Researcher: The target is the bacterial recombination protein RecR: MRGYPLKIKRVIENLQKLPGIGVKTAERLAMSLLRRSKKDSIELAESIKDMVMNVKYCSKCRNFSESDVCDICSSPSREKNIICVVEQPEDFFAIERAGEYRGIYFILHGSISPIEGIGAEELGIDYLVKRVKNEGIREVIIATDPDVSGEATAIYIARLLQDTDAVVSRIALGIPAGGHIGYADEITMIKALEGRRRIILE

The starting nanobody is: QGQLVESGGGLVQPGGSLRLSCADAGDTFSGSPMAWYRQAPGKERELVARIDPAGNIYYADFVKGRFTISRDNAKSTLYLQMNSLKPEDTAMYYCARIPFGGHPKKYWGQGTRVTVSA

Predicted starting complex, target first:
Amino acid sequence: MRGYPLKIKRVIENLQKLPGIGVKTAERLAMSLLRRSKKDSIELAESIKDMVMNVKYCSKCRNFSESDVCDICSSPSREKNIICVVEQPEDFFAIERAGEYRGIYFILHGSISPIEGIGAEELGIDYLVKRVKNEGIREVIIATDPDVSGEATAIYIARLLQDTDAVVSRIALGIPAGGHIGYADEITMIKALEGRRRIILE
Amino acid sequence: QGQLVESGGGLVQPGGSLRLSCADAGDTFSGSPMAWYRQAPGKERELVARIDPAGNIYYADFVKGRFTISRDNAKSTLYLQMNSLKPEDTAMYYCARIPFGGHPKKYWGQGTRVTVSA
């Protein structure tokens, strides 16, 4: 602000509009952009412009996509009769990073919240139901968060699908790999004990 | 941020038409699901129609076929074309921006009154 050229001030002001970026952080980022190579700073600007102009939502799963139907929904290598329902794109990336799921997705971009008036229709779960009925979906895996709103979301989806032929399942909870049992909260411990498996020696 | 202003309400005879508009002064219109709700006196607010950023549309059973929701992202404006209006459609109509990703709070407009009477 004080003492900055207008072109620097403009960048600082725009960066401050981003969540979690205050004026001091925005100043530091702007100075960094000026002190690094012009090529790198121009590439950052161009990548931001390209992202904003060309990324949209997949018409089938509502994930981020460069085309009307994303690469996963259109991939011949995916099992298109199994849908995994997640709350956010970040959850999608977590499941994909594990590398074991071969079906397709539906991204809610939220969860049921009666207090805020967010029901199934607000979340677009009506579209999920239409897809299950019309696309030969054999299984719906509900991978919403294991909290009050995520469990409420799972129950509502299951109720709306109960008259379909699809099997509806809930992603299992357990003790995190490499973690200590003593760090698990009460809900996680209850679910882990309920999901105990017999040791079979052969 | 996220001020919603409805307009287009009024008095109309049964069978008539109205077009509601909702201008969004906020900066997240094109990335958010938008909806129309209505509330008759003494009743709970109810969802009328929703349109999401991917273009999927929901209509409540009571208005399907008579109302059309649409959005103009360039103008940040939501519309509800209401045809074949019935006295039962008399209510305060609200525009809402529905949480999507990083928007944890639903925003409401001030409402526009629709009255359908002989």

Modeller: The structures and binding effects described here, however plausible, are computed predictions rather than measurements.

Researcher: Does F100H bring about stronger binding than the starting nanobody has?

Modeller: No, predicted binding weakens greatly. In the binder's CDR3, F100 rests against target Y57 and H109, and with histidine no reliable bound structure emerges. The smaller, more polar ring probably fits that aromatic surface less well.

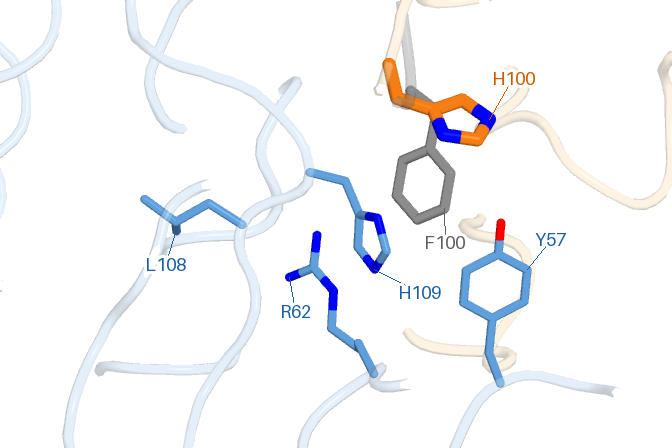
F100H beside target Y57, R62 and H109, with the old side chain gray, the new one orange and target residues blue. Only one of the repeated predictions is pictured each time, with dashes for its possible hydrogen bonds; some don't hold up in repeat predictions, and the text doesn't count them.

Researcher: Tighter or looser binding after G31F?

Modeller: Much looser, as modelled. G31 in CDR1 only grazes target Y57, and the variant cannot be placed with confidence. A rigid, bulky ring may be hard to accommodate here.

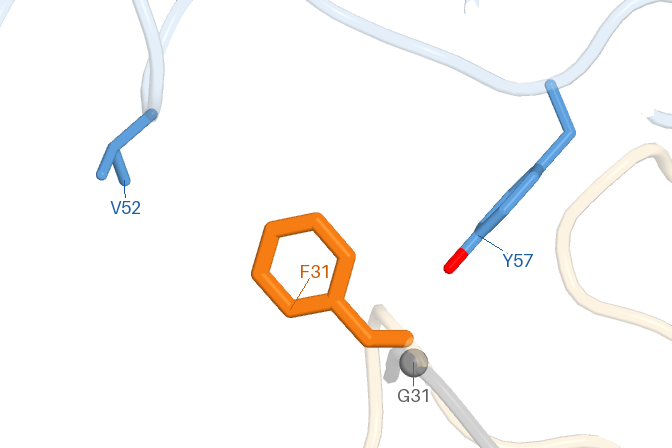
G31F with target V52 and Y57.

Researcher: Does P33V compromise binding relative to the running best?

Modeller: No, it's a predicted improvement, and it becomes the running best. P33 in CDR1 has no consistent target contact, while valine just brushes target E122. Elsewhere, binder A54 and I98 gain packing against target R62 and I118 respectively, and binder K106 gains a backbone hydrogen bond to target E116. Binder P99 and K106 lose their packing against I118. The benefit may be indirect, with the loops settling differently once proline is replaced.

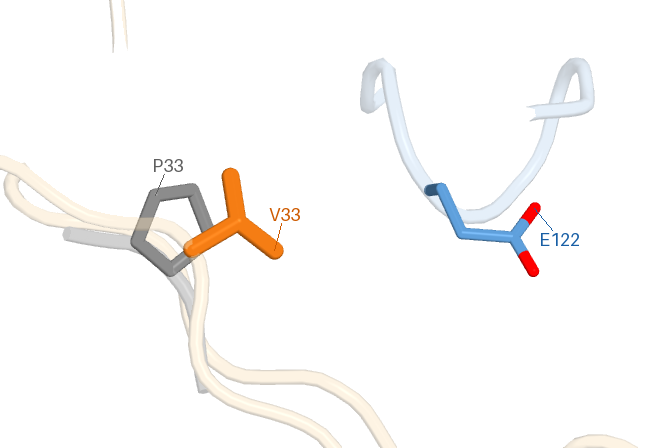
P33V with target E122.

Researcher: How does the K105A variant compare with the running best in affinity?

Modeller: It is predicted to fall far short. K105 in CDR3 makes only glancing contact with target E116 and I118, yet alanine leaves no dependable binding arrangement. Those contacts hardly explain so large a drop, though losing a positive charge near an acidic stretch may matter.

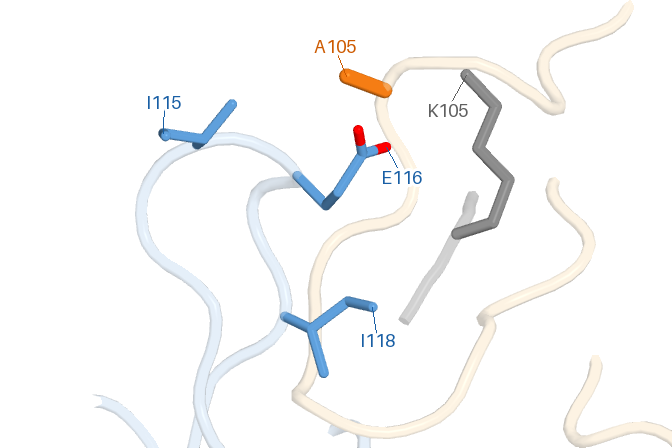
K105A overlaid on the earlier design's pose, with target I115, E116 and I118.

Researcher: Comment on whether I98L favours or disfavours binding.

Modeller: It disfavours binding in the prediction. I98 in CDR3 lies against target I118 and E122, whereas leucine keeps only E122. Binder P99 picks up I118, but binder K106 loses its hydrogen bond to target E116 and salt bridge with E122. Both side chains are hydrophobic and equally large, so the branching pattern seems to matter.

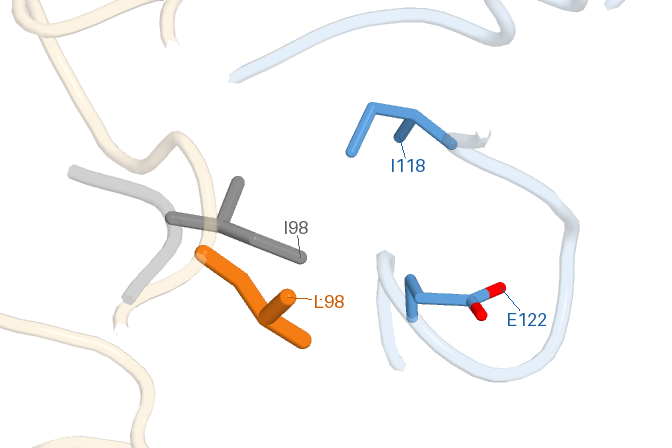
I98L with target I118 and E122.

Researcher: Is F100I an upgrade over the running best for binding?

Modeller: No, it's a large predicted downgrade. In the running best, binder F100 nestles against target Y57, R62 and H109, while isoleucine yields no convincing complex. Hydrophobicity alone apparently cannot replace the flat ring.

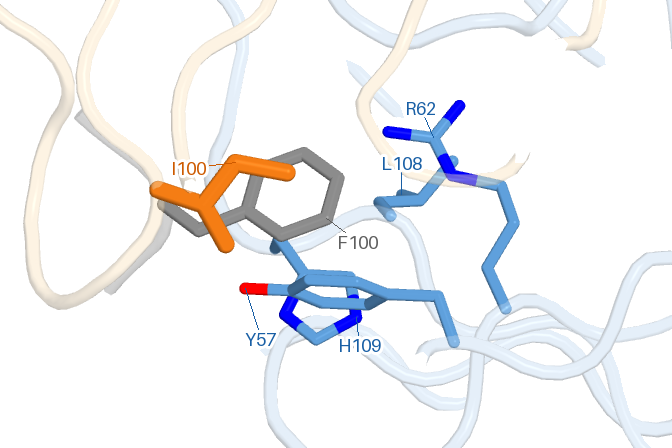
F100I with target Y57, R62 and H109.

Researcher: Does F100S bring about stronger binding than that of the running best?

Modeller: No, computed binding weakens sharply, and the nanobody's placement becomes uncertain. Small, polar serine is unlikely to cover target Y57, R62 and H109 as phenylalanine does. Together with histidine and isoleucine, it suggests a need for a large, nonpolar aromatic side chain.

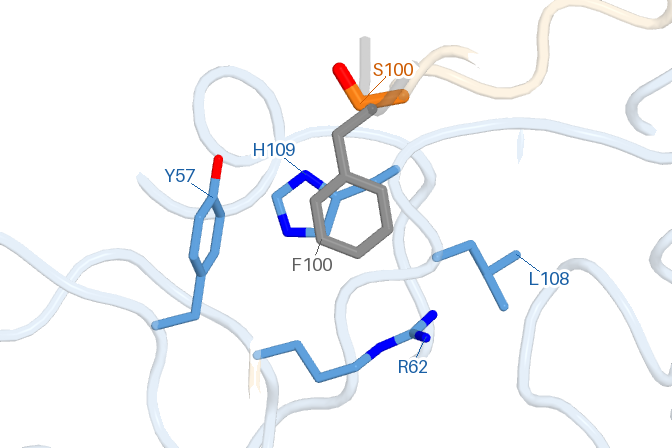
F100S overlaid on the earlier design's pose, with target Y57, R62 and H109.

Researcher: Tighter or looser binding after K106V?

Modeller: Looser, by prediction. K106 in CDR3 forms a salt bridge with target E122, a backbone hydrogen bond to target E116 and a hydrogen bond to the backbone of target G117. Valine merely leans on G117, and binder Y58 and I98 lose packing against target E121 and I118 respectively. A short nonpolar side chain presumably cannot sustain this polar network.

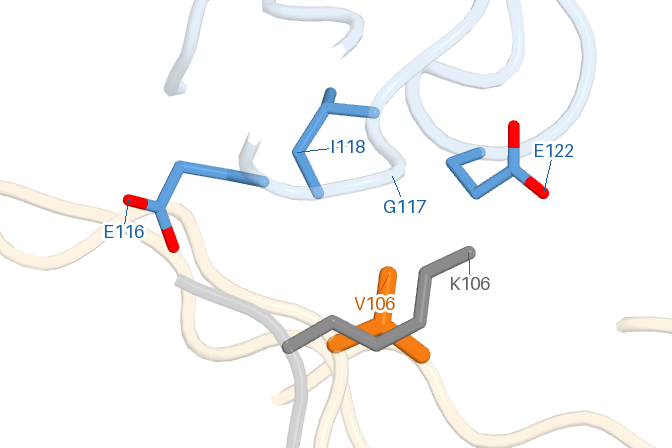
K106V with target E116, G117, I118 and E122.

Researcher: Does G102R compromise binding relative to the running best?

Modeller: No, modelled binding improves, so P33V+G102R is now the running best. G102 in CDR3 scarcely reaches target Q88. Arginine lies against it and forms salt bridges with target D91 and D145. Binder G101 also gains a backbone hydrogen bond to Q88, and binder P104 settles against target G110 and I118, although binder R50 loses its packing against target E122. The long, positive side chain appears to exploit a previously unused acidic patch.

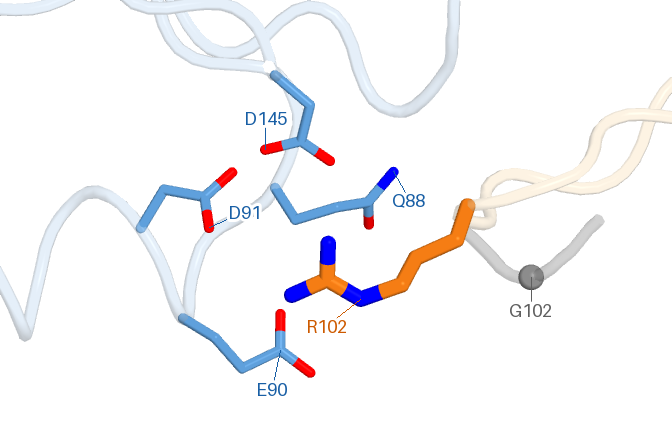
G102R with target Q88, E90, D91 and D145.

Researcher: I would like to know how the K106Y variant compares with the running best in affinity.

Modeller: Its predicted affinity falls short. Tyrosine contacts target G117, I118 and E122 and hydrogen bonds to E122, but gives up lysine's salt bridge and its hydrogen bonds with target E116 and G117. Binder Y37 loses its hydrogen bond to E122, and binder L47 and Y58 come away from target E121. New packing, including some by binder R50 and F100, seemingly cannot make up for the lost charge pairing.

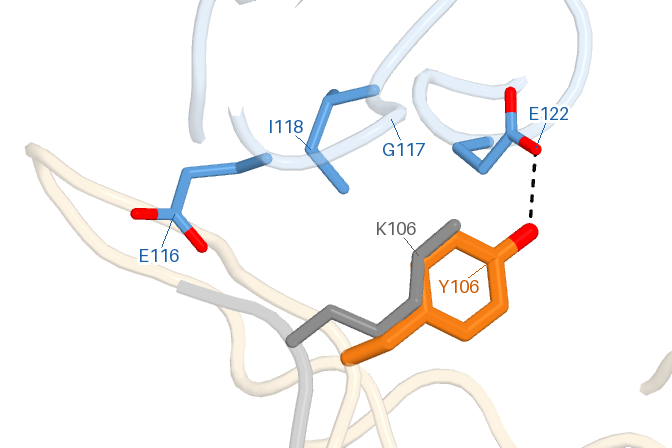
K106Y with target E116, G117, I118 and E122.

Researcher: Comment on whether I98K favours or disfavours binding.

Modeller: It strongly disfavours predicted binding. Lysine retains the contacts with target I118 and E122 and adds a hydrogen bond to the backbone of target H109. However, binder G101 loses its backbone pairing with H109, and binder R102 its salt bridge with target D145. Even on an acidic surface, an added positive residue may cost more in neighbouring interactions than it contributes.

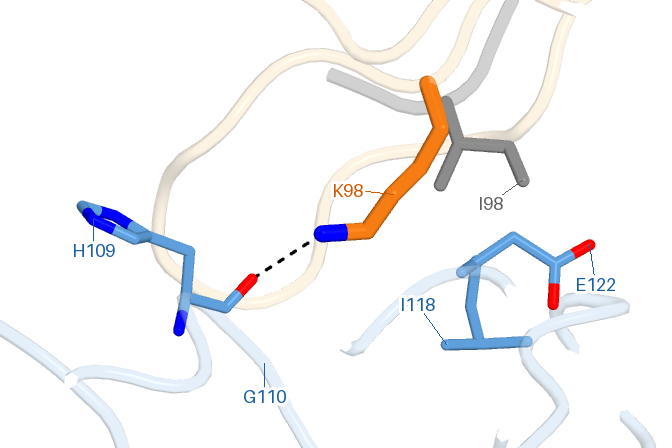
I98K with target H109, G110, I118 and E122.

Researcher: Is R102L an upgrade over the running best for binding?

Modeller: No, it's a computed downgrade. Leucine still sits against target Q88 but cannot form the salt bridges with target D91 and D145. Binder K106 also loses its backbone hydrogen bond to target E116. This suggests that arginine's charge matters beyond its bulk.

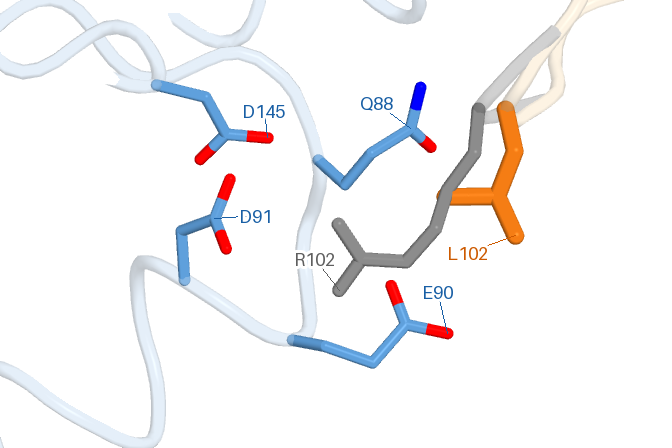
R102L with target Q88, E90, D91 and D145.

Researcher: Does A54N bring about stronger binding than that of the running best?

Modeller: No, binding is expected to weaken. At this CDR2 position, both alanine and asparagine meet target Y57 and R62, so the polar group brings no new partner. Binder K106 gains packing against target E122 but loses its hydrogen bond to target E116. The contacts offer no clear cause for the decline.

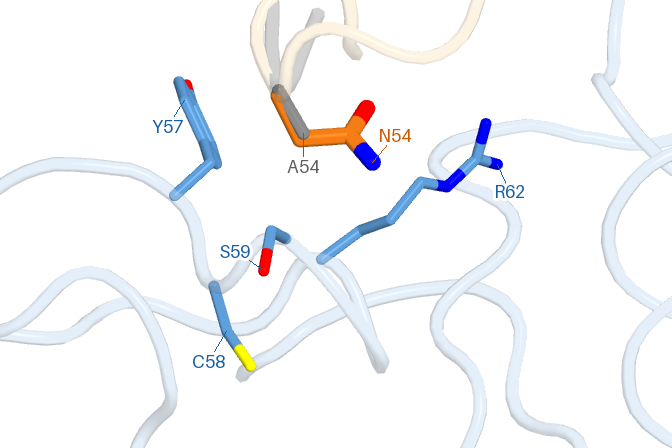
A54N with target Y57, C58, S59 and R62.

Researcher: Tighter or looser binding after I98Q?

Modeller: Looser, as computed. Glutamine keeps the packing against target I118 and E122 and hydrogen bonds to the latter's backbone. Despite other gains, including a backbone hydrogen bond from binder N56 to target Y127, binder G101 loses its pairing with target H109, binder R102 its bridge to target D91, and binder Y58 its contact with target E121. As with leucine and lysine, surrounding interactions suffer, so isoleucine's shape may help position CDR3.

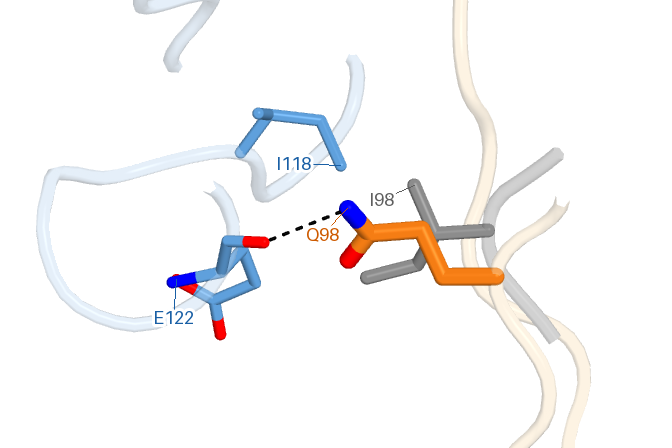
I98Q with target I118 and E122.

Researcher: Does G31M compromise binding relative to the running best?

Modeller: No, predicted binding roughly matches it, and the change is not kept. Methionine, like glycine, only skims target Y57, while binder R102 loses its bridge to target D91 at no evident overall cost. A flexible chain may find room where phenylalanine's ring cannot.

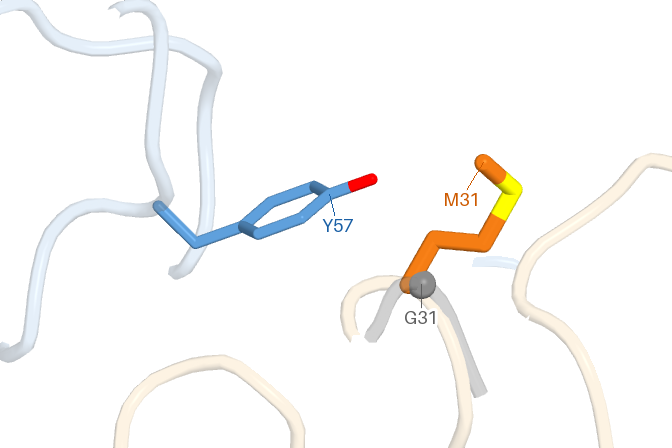
G31M with target Y57.

Researcher: How does the D52S variant compare with the running best in affinity?

Modeller: It falls far short in the prediction. D52 in CDR2 forms a salt bridge with target R62, and serine gives no trustworthy bound structure. That charge pair is probably an anchor that a short, neutral side chain cannot replace.

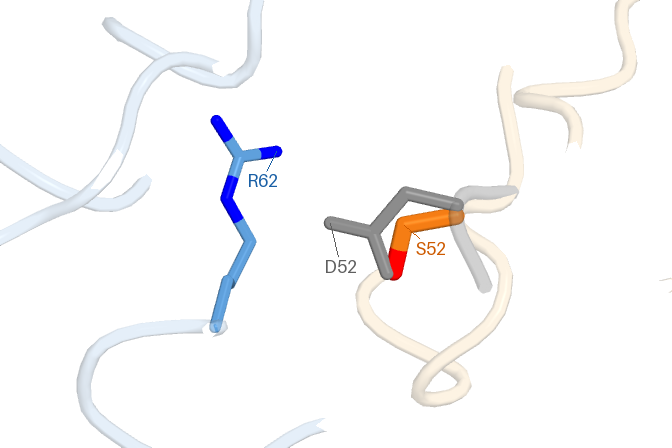
D52S overlaid on the earlier design's pose, with target R62.

Researcher: Comment on whether N56L favours or disfavours binding.

Modeller: It does neither appreciably, as modelled, so the running best stands. N56 in CDR2 rests on target Y127. Leucine keeps that contact and also reaches target R62, but the extra packing brings no clear benefit.

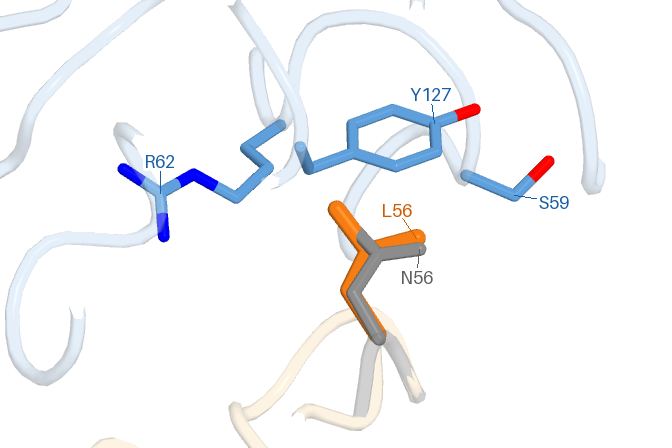
N56L with target S59, R62 and Y127.

Researcher: Which design is best overall?

Modeller: P33V+G102R, predicted to bind far better than the start and with a confidently modelled interface: QGQLVESGGGLVQPGGSLRLSCADAGDTFSGSVMAWYRQAPGKERELVARIDPAGNIYYADFVKGRFTISRDNAKSTLYLQMNSLKPEDTAMYYCARIPFGRHPKKYWGQGTRVTVSA

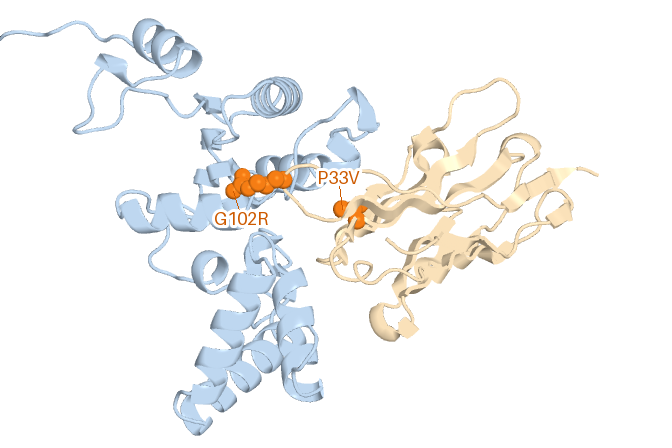
The final complex, with the target pale blue, the binder pale orange and the P33V+G102R side chains as orange spheres.

Researcher: What does this target want from a binder?

Modeller: The predictions favour well-placed complementary charges: binder R102 against target D91 and D145, binder K106 against target E122, binder R50 against target D126, and binder D52 against target R62. They also favour keeping binder K105 beside target E116.

For shape, they favour phenylalanine at binder position 100 against target Y57 and H109, isoleucine at 98 against target I118 and E122, and valine over proline at 33. Binder G101 pairs its backbone with that of H109, while framework residues Y37 and L47 engage target E122 and E121 respectively.

On the binder, they argue against neutralising positions 52, 102, 105 or 106, placing phenylalanine at 31, or replacing the small alanine at 54 with asparagine. Methionine at 31 and leucine at 56 are tolerated without gain. New hydrogen bonds at 98 or 106 do not pay off when neighbouring contacts are lost along the way.